# Swapping side chains on a minibinder for ribosomal protein uS3

A tryptophan sits on a strand of the bacterial small ribosomal subunit protein uS3, offering both a broad ring to lean on and an NH for hydrogen bonding. It belonged to the target site for a 66-residue, two-helix minibinder.

Target sequence: MGQKISPLSNRLMITKDWKSRWFASGKNYRDKLIEDIKMRDFIIKNYSMNYAIEKVIIKRSQKDIIIDIHSARPGLIIGRQGKGIEDFKNNIEKFLLKNKLPSQKIKLNVSEVKKPEIKATLIAQNIGQQVSRRIPYRRAIKGAISKAMESGARGVKIVISGRLNGAEISRSEKYSQGTIPISTLKNNIDFCVFHAQTTYGVIGIKVWVYDGKQIL

Starting binder: PSEEERREEAMDRLEAMNDKIYDAWMDFLDKLYRGASEEEIDEALERAFRVTMEEWARHNAYLDTQ

Folding the sequences together gives this model.
């Protein structure tokens, strides 16, 4: 339901690198782009919470589709003797067949996220999970900000909206710590939107993180 | 205005930009999964890219004056 629209769909929209990693013209370009979006959304929708997936990068060659999964817990994906990653690959291939998408060979790679506490996607997922479990949202957010600052984030902003604590009227609350310099706002600040389903409706969670890294 | 006020305004503009871009891409995804016509899907996809490019250009132009 409300958690079916993925935060990583939003990140697709801001990265030039994704578009430049494979190129085809006209209809062929659009078909491959839609295939990538469907694959990424399937992975994020069905696995991102359990596998702590931050992002999914798709690269195409003429023969293969290479999917690089960035996760805070890569061992969960790989499984014993690589069985988990093989099952995951099979599920992706089954999804492609069900959706009548081209049956190119899929190659999965898993990469570890170094500082998961400062990744907007993982922060948003964690807050959303706690809110869905009815943990007080202020505690979840303040805890997430504290962990991010301790792990080296230079600035964090979180906006939560909806029927907070089941209130009759929806409202938004902003939480921030640290400073995001104006000069860094030209860069792609790490940003994620997550929608947590509650009994009172959808709670929106937006996260921005500046980690101090110089961006070119 | 103070530097803190300028920073807050810039962050407000960034949030508004992110919302517009997000809404355009969610409109595209809604059409894609609803099974809208190929023409509707293509138009929504092109609009999502256009909104993304235009909003970033506007954002960067604003920041160049700061």
């Amino acid at each position: 339901m409300g958690q079916k629209i993925s935060p990583l769909s939003n990140r697709l929209m801001i990265t030039k690198d994704w578009k430049s990693r494979w190129f085809a013209s006209g209809k062929n370009y659009r078909d491959k782009l839609i295939e990538d979006i469907k694959m990424r959304d399937f992975i994020i929708k069905n696995y991102s919470m359990n596998y702590a997936i931050e992002k999914v990068i798709i690269k195409r060659s003429q023969k293969d589709i290479i999917i690089d999964i960035h996760s805070a817990r890569p061992g969960l994906i790989i499984g014993r003797q690589g069985k988990g990653i093989e099952d995951f690959k099979n599920n992706i291939e089954k999804f492609l067949l069900k959706n009548k998408l081209p049956s190119q060979k899929i190659k999965l790679n898993v990469s570890e996220v170094k500082k998961p506490e400062i990744k907007a996607t993982l922060i948003a997922q964690n807050i959303g999970q706690q809110v869905s479990r009815r943990i007080p949202y202020r505690r979840a957010i303040k805890g997430a900000i504290s962990k991010a600052m301790e792990s080296g984030a230079r600035g964090v902003k979180i906006v939560i909206s909806g029927r907070l604590n089941g209130a009759e009227i929806s409202r938004s609350e902003k939480y921030s710590q640290g400073t995001i310099p104006i000069s860094t706002l030209k860069n792609n600040i790490d940003f994620c939107v997550f929608h947590a389903q509650t009994t009172y409706g959808v709670i929106g969670i937006k996260v921005w993180v500046y980690d101090g890294k110089q961006i070119l | 205005p103070s530097e803190e006020e300028r920073r807050e305004e810039a962050m407000d503009r960034l949030e508004a930009m992110n919302d517009k871009i997000y809404d355009a891409w969610m409109d595209f995804l809604d059409k894609l999964y609803r099974g809208a016509s190929e023409e509707e899907i293509d138009e929504a996809l092109e609009r999502a890219f256009r909104v993304t490019m235009e909003e970033w250009a506007r954002h960067n132009a604003y920041l160049d004056t700061q």

That tryptophan, Trp208, faced the binder's first helix. Each mutant was made from the best design so far, initially the starting binder. All structures and binding outcomes here were computed, and none was checked by experiment.

## 1. Glu15 to Leu

The binder's Glu15, in helix 1, lay against target Trp208 and formed salt bridges with target Lys157 and Lys206. I'd call its swap to Leu a heavy loser for predicted binding. The mutant could not be placed reliably on the target, probably because leucine offered the lysines no countercharge.

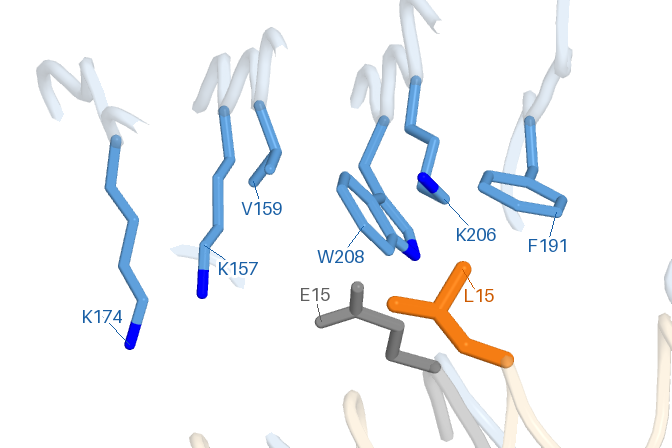
Glu15 to Leu near target Lys157, Lys206 and Trp208, with the old side chain gray, the new one orange and target residues blue. Throughout, dashed lines are the polar contacts of just the one model drawn; the text counts only contacts that most of the models share.

## 2. Asp64 to Leu

Near the end of binder helix 2, Asp64 paired with target Lys186. The computed verdict on Leu here was destabilizing. Leu64 found no lasting partner, and a new contact between binder Ala10 and target Ile182 apparently did not repay the lost salt bridge.

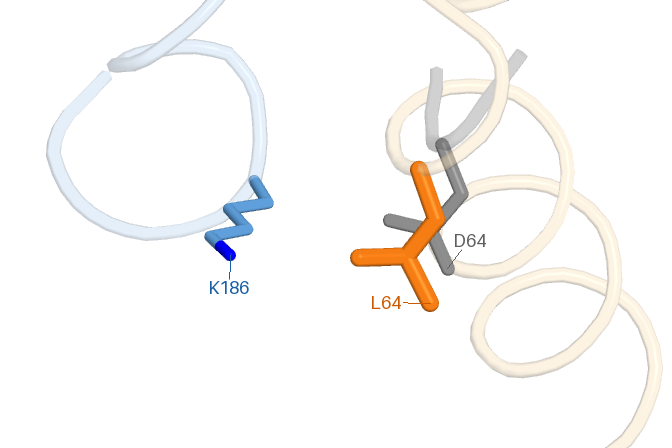
Asp64 to Leu beside target Lys186.

## 3. Glu15 to Gln and Asp42 to Gln

Two binder acids became amides: Glu15, by target Lys157, Lys206 and Trp208, and Asp42, which bridged from helix 2 to target Arg30. Predicted affinity fell sharply, and no trustworthy binding arrangement emerged. Gln nearly matches Glu in shape, so this again hinted that position 15 needed charge, though the Asp42 swap may have shared the blame.

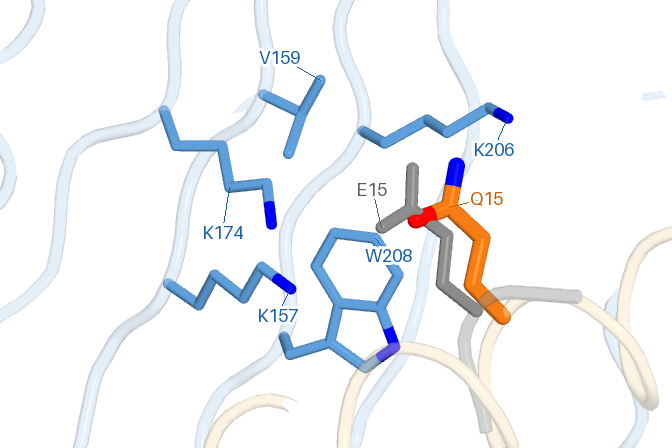
Glu15 to Gln among target Lys157, Lys206 and Trp208.

## 4. Ala57 to Glu and His59 to Phe

In binder helix 2, Ala57 had no regular partner, while His59 rested on target Leu185 and hydrogen-bonded to its backbone. The modelled interface after these swaps was plausibly more stable, and this mutant became the best design so far.

Glu57 stayed unengaged, and Phe59 kept the Leu185 contact without the hydrogen bond. Binder Met11, Leu45 and Phe49 gained target Trp208, Ile34 and Ile14, respectively, while binder Glu15 lost target Lys157. A nonpolar ring may have suited the leucine better, but neither swap was tested alone.

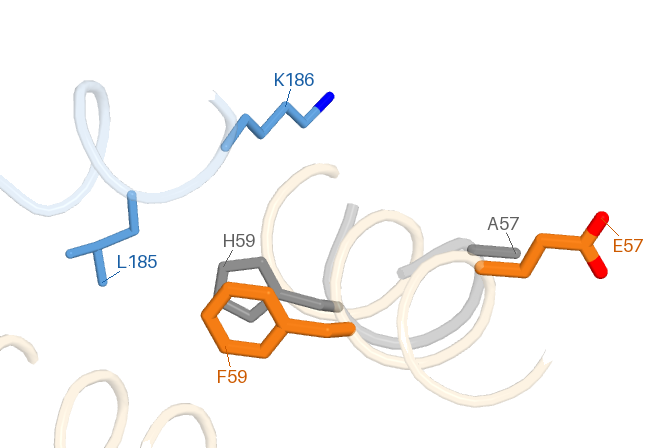
His59 to Phe and Ala57 to Glu, with target Leu185 and Lys186.

## 5. Asn60 to Ala and Leu63 to Phe

Further along helix 2, Asn60 touched target Lys186, and Leu63 touched target Leu185 and Lys186. I'd count this pair a major loss for predicted binding.

Ala60 lost contact, while Phe63 added target Ile182. Despite some gains elsewhere, binder Met11, Tyr22 and Trp25 let go of target Trp208, His195 and Ile14, respectively. Either the added bulk or the missing amide may have shifted the whole binder.

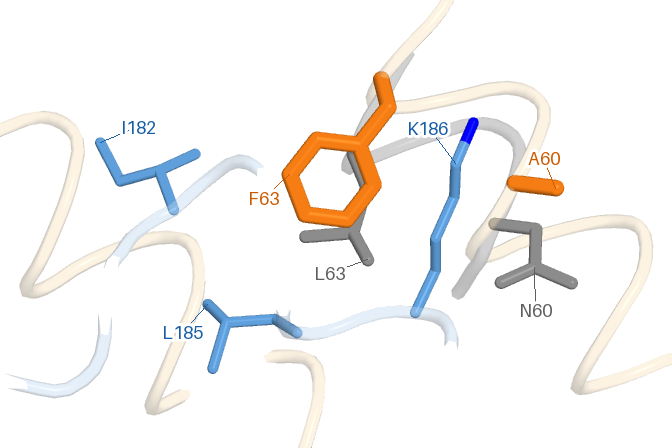
Leu63 to Phe and Asn60 to Ala near target Ile182, Leu185 and Lys186.

## 6. Asp19 to Gly and Glu38 to Arg

Asp19 in helix 1 paired with target Lys206. Glu38 in helix 2 paired with target Lys27 but sat near the target's like-charged Asp31. Together, the swaps were predicted to destabilize binding.

Arg38 bridged to Asp31 but approached the target's positive Lys27 and Arg30. Gly19 made no stable contact, and binder Glu15 switched from target Lys206 to Lys157. Charge repulsion, an abandoned Lys206 and glycine's tendency to loosen helices could each have contributed.

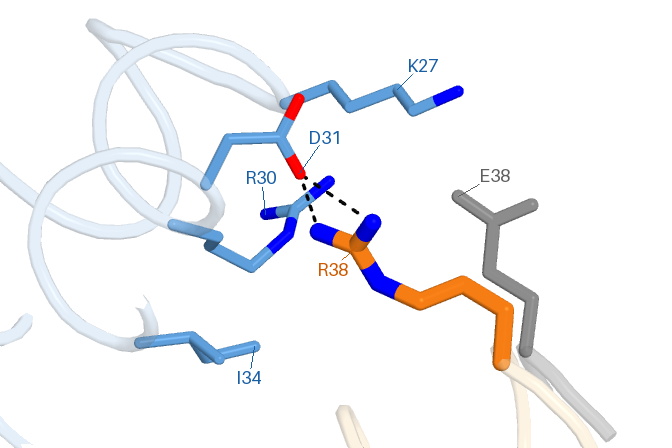
Glu38 to Arg among target Lys27, Arg30 and Asp31.

## 7. Asn18 to Glu

Asn18 in helix 1 leaned on target Phe191 and hydrogen-bonded to target Trp208. Expected affinity with Glu was essentially unchanged, and the swap was not kept. Glu18 preserved those contacts and also pressed against Trp208, while binder Thr52 met target Ile14. The cost of placing a charge among aromatic rings may have cancelled any gain.

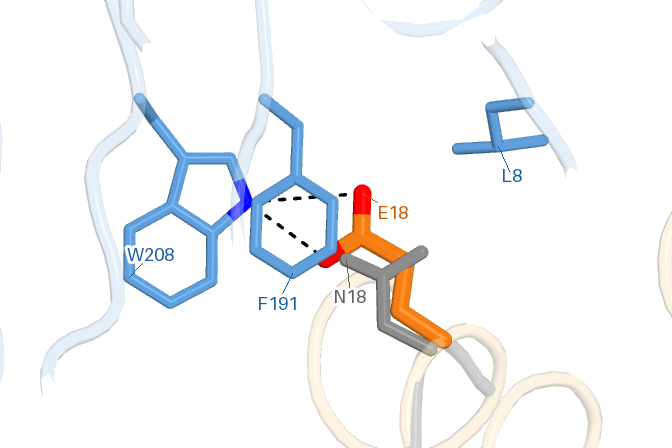
Asn18 to Glu with target Leu8, Phe191 and Trp208.

## 8. Trp25 to Leu and Leu32 to Arg

On helix 1, Trp25 covered target Leu8, Leu12 and Ile14, and Leu32 met target Ile34 and Lys38. The predicted interface after both swaps looked far less stable. With no dependable model of the complex, contacts could not reveal why. Shrinking one hydrophobic side chain and charging another were both plausible causes.

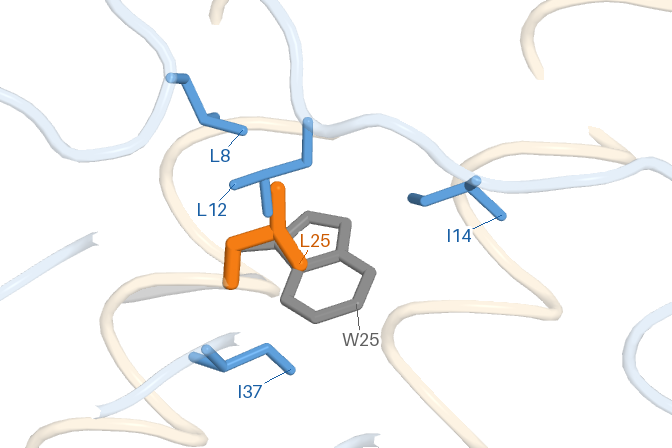
Trp25 to Leu, overlaid on the earlier design's pose, with target Leu8, Leu12, Ile14 and Ile37.

## 9. Leu14 to Ile

The binder's Leu14, in helix 1, only grazed target Leu185 and Trp208. I'd call Ile here a loser for modelled binding, by a wide margin.

Ile14 settled against target Leu185 and Phe191, and its neighbours rearranged. Binder Glu8 took up target Lys157 and Lys174, while binder Arg7, Met11 and Asp12 lost target Thr179, Leu185 and Lys174, respectively. Isoleucine branches close to the backbone, which may have forced the helix to sit differently.

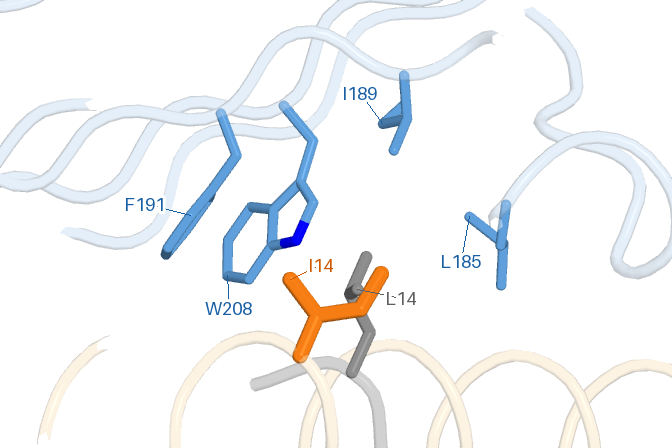
Leu14 to Ile near target Leu185, Phe191 and Trp208.

## 10. Asn18 to Gln

Binder Asn18, touching target Phe191 and hydrogen-bonded to target Trp208, was lengthened by one methylene. The computed verdict was stabilizing, making this the best design so far.

Gln18 had the same partners, so contacts alone did not explain the gain. Longer reach may have eased the hydrogen-bond geometry without the charge of the equally long Glu.

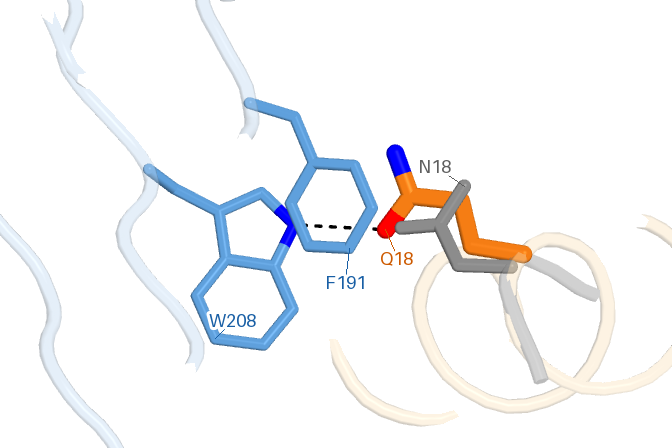
Asn18 to Gln beside target Phe191 and Trp208.

## 11. Asn60 to Tyr

Binder Asn60 lay along target Lys186. Predicted affinity with Tyr stayed about level, so Asn remained. Tyr60 kept the contact and added a hydrogen bond to the lysine's backbone, perhaps worth little where water could compete.

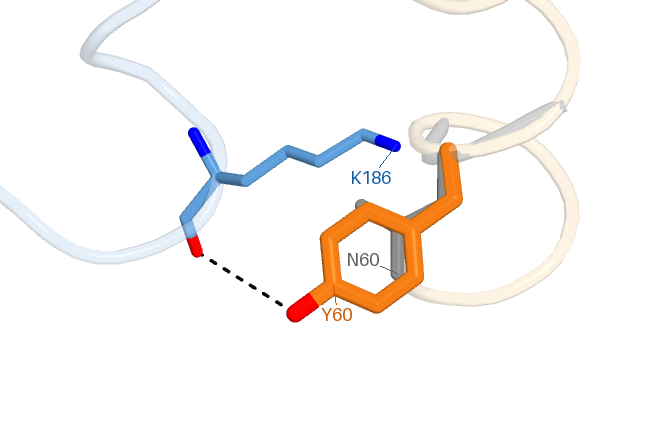
Asn60 to Tyr beside target Lys186.

## 12. Leu45 to Glu

Leu45 in helix 2 nestled among target Trp22, Leu33 and Ile34. The modelled interface with Glu was plausibly less stable. Glu45 traded those contacts for a salt bridge to target Arg30, and binder Phe28 and Trp56 lost target Ile37 and Lys186, respectively. The charge pair seemed a poor substitute for hydrophobic burial.

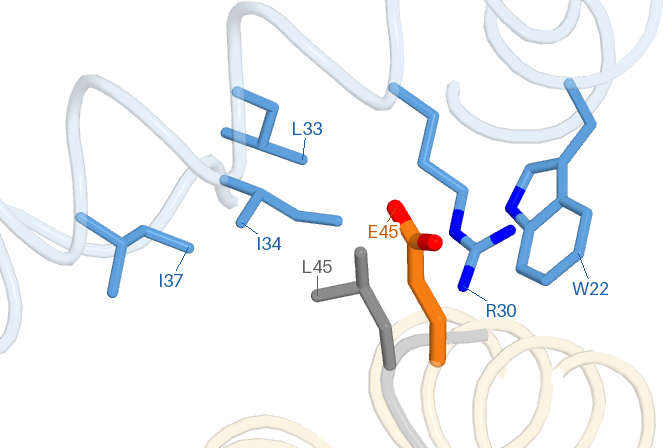
Leu45 to Glu among target Trp22, Arg30, Leu33 and Ile34.

## 13. Glu46 to Asp and Glu57 to Ala

In helix 2, Glu46 brushed target Trp18 and Trp22, while Glu57 had no consistent partner. I'd call this pair neutral for predicted binding, and it was set aside.

Asp46 bridged to target Arg30, binder Trp56 reached target Lys16, and Ala57 remained free. Restoring Ala57 without evident cost pointed toward Phe59 as the useful swap in mutant 4, although Asp46 could have masked a loss.

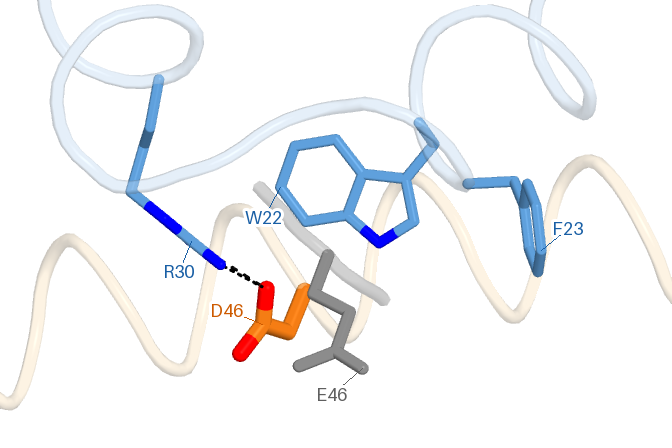
Glu46 to Asp near target Trp22, Phe23 and Arg30.

## 14. Thr52 to Ser and Met53 to Phe

Midway along helix 2, Thr52 made no persistent contact and Met53 touched target Trp18. The swaps were computed to be neutral and were not carried forward. Ser52 skimmed target Ile14, while Phe53 spread across target Ile14, Thr15, Lys16 and Trp18. The contacts did not explain why this wider footprint brought no benefit.

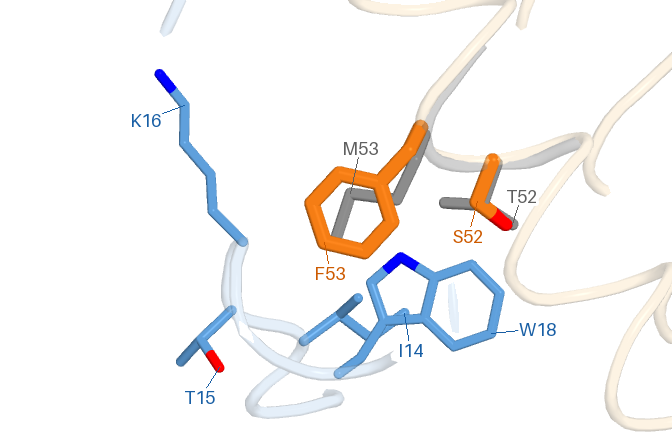
Met53 to Phe and Thr52 to Ser, with target Ile14, Thr15, Lys16 and Trp18.

## 15. Tyr22 to Phe

Tyr22 in helix 1 hydrogen-bonded to target Ser6 and rested on target Val193 and His195. Expected affinity with Phe was about the same, so Tyr stayed. Phe22 lost Ser6 but held the others, suggesting that the hydroxyl contributed little.

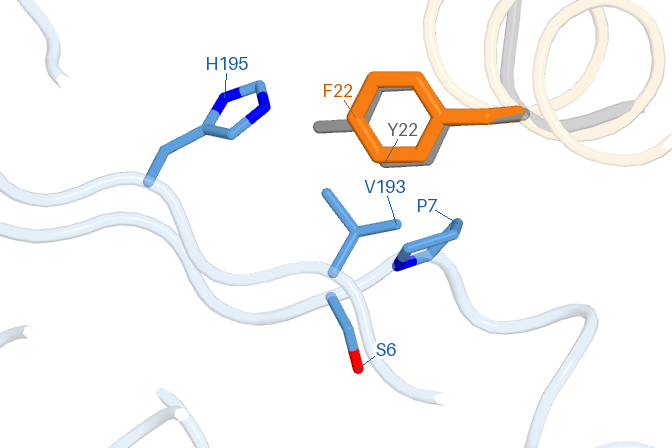
Tyr22 to Phe near target Ser6, Val193 and His195.

## 16. Arg50 to Lys

Arg50 in helix 2 made only glancing contact with target Trp18. The predicted interface with Lys was plausibly as stable as before, and the swap was not adopted. Lys50 had no regular partner, and there was probably little to lose.

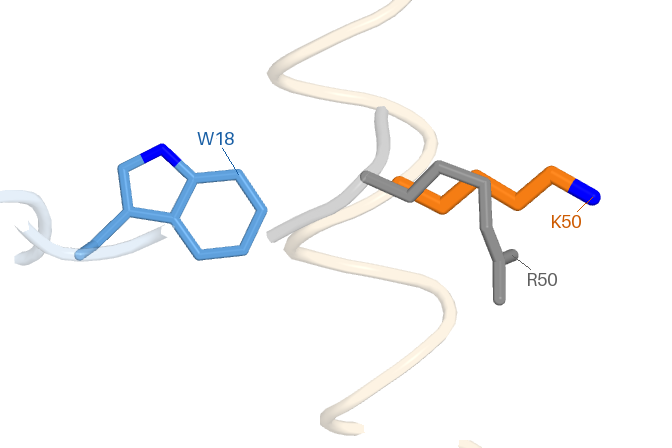
Arg50 to Lys near target Trp18.

## What uS3 wants from a binder

The best design overall was mutant 10, carrying Asn18 to Gln, Ala57 to Glu and His59 to Phe. Its interface was confidently modelled, and its predicted binding was far better than the starting binder's.

Final binder: PSEEERREEAMDRLEAMQDKIYDAWMDFLDKLYRGASEEEIDEALERAFRVTMEEWERFNAYLDTQ

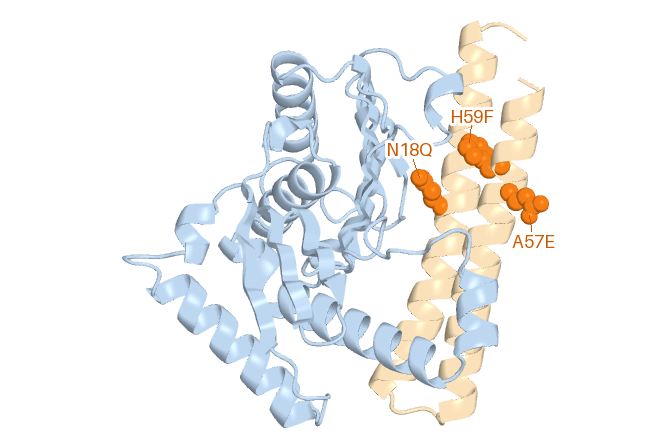
The final complex, with the target pale blue, the binder pale orange and side chains that differ from the start as orange spheres.

Around target Trp208 and Phe191, the predictions favored a long, neutral amide at binder position 18 and an acid at 15. Binder Asp12, Glu15 and Asp19 supplied countercharges for the nearby target lysines.

Along the target's Ile14, Leu33 and Ile34, they favored hydrophobic binder residues: Leu45 most clearly, and probably Trp25 or Leu32, which were changed only together. At target Leu185 and Lys186, they favored an acid at binder position 64 and, less certainly, Phe59 and Leu63.

The predictions tolerated the swaps tried at binder positions 22, 46, 50, 52 and 53, where extra contacts brought no clear reward. They argued against removing acids paired with target lysines, putting charge into the hydrophobic patch at binder position 45, and placing a β-branched isoleucine at binder position 14.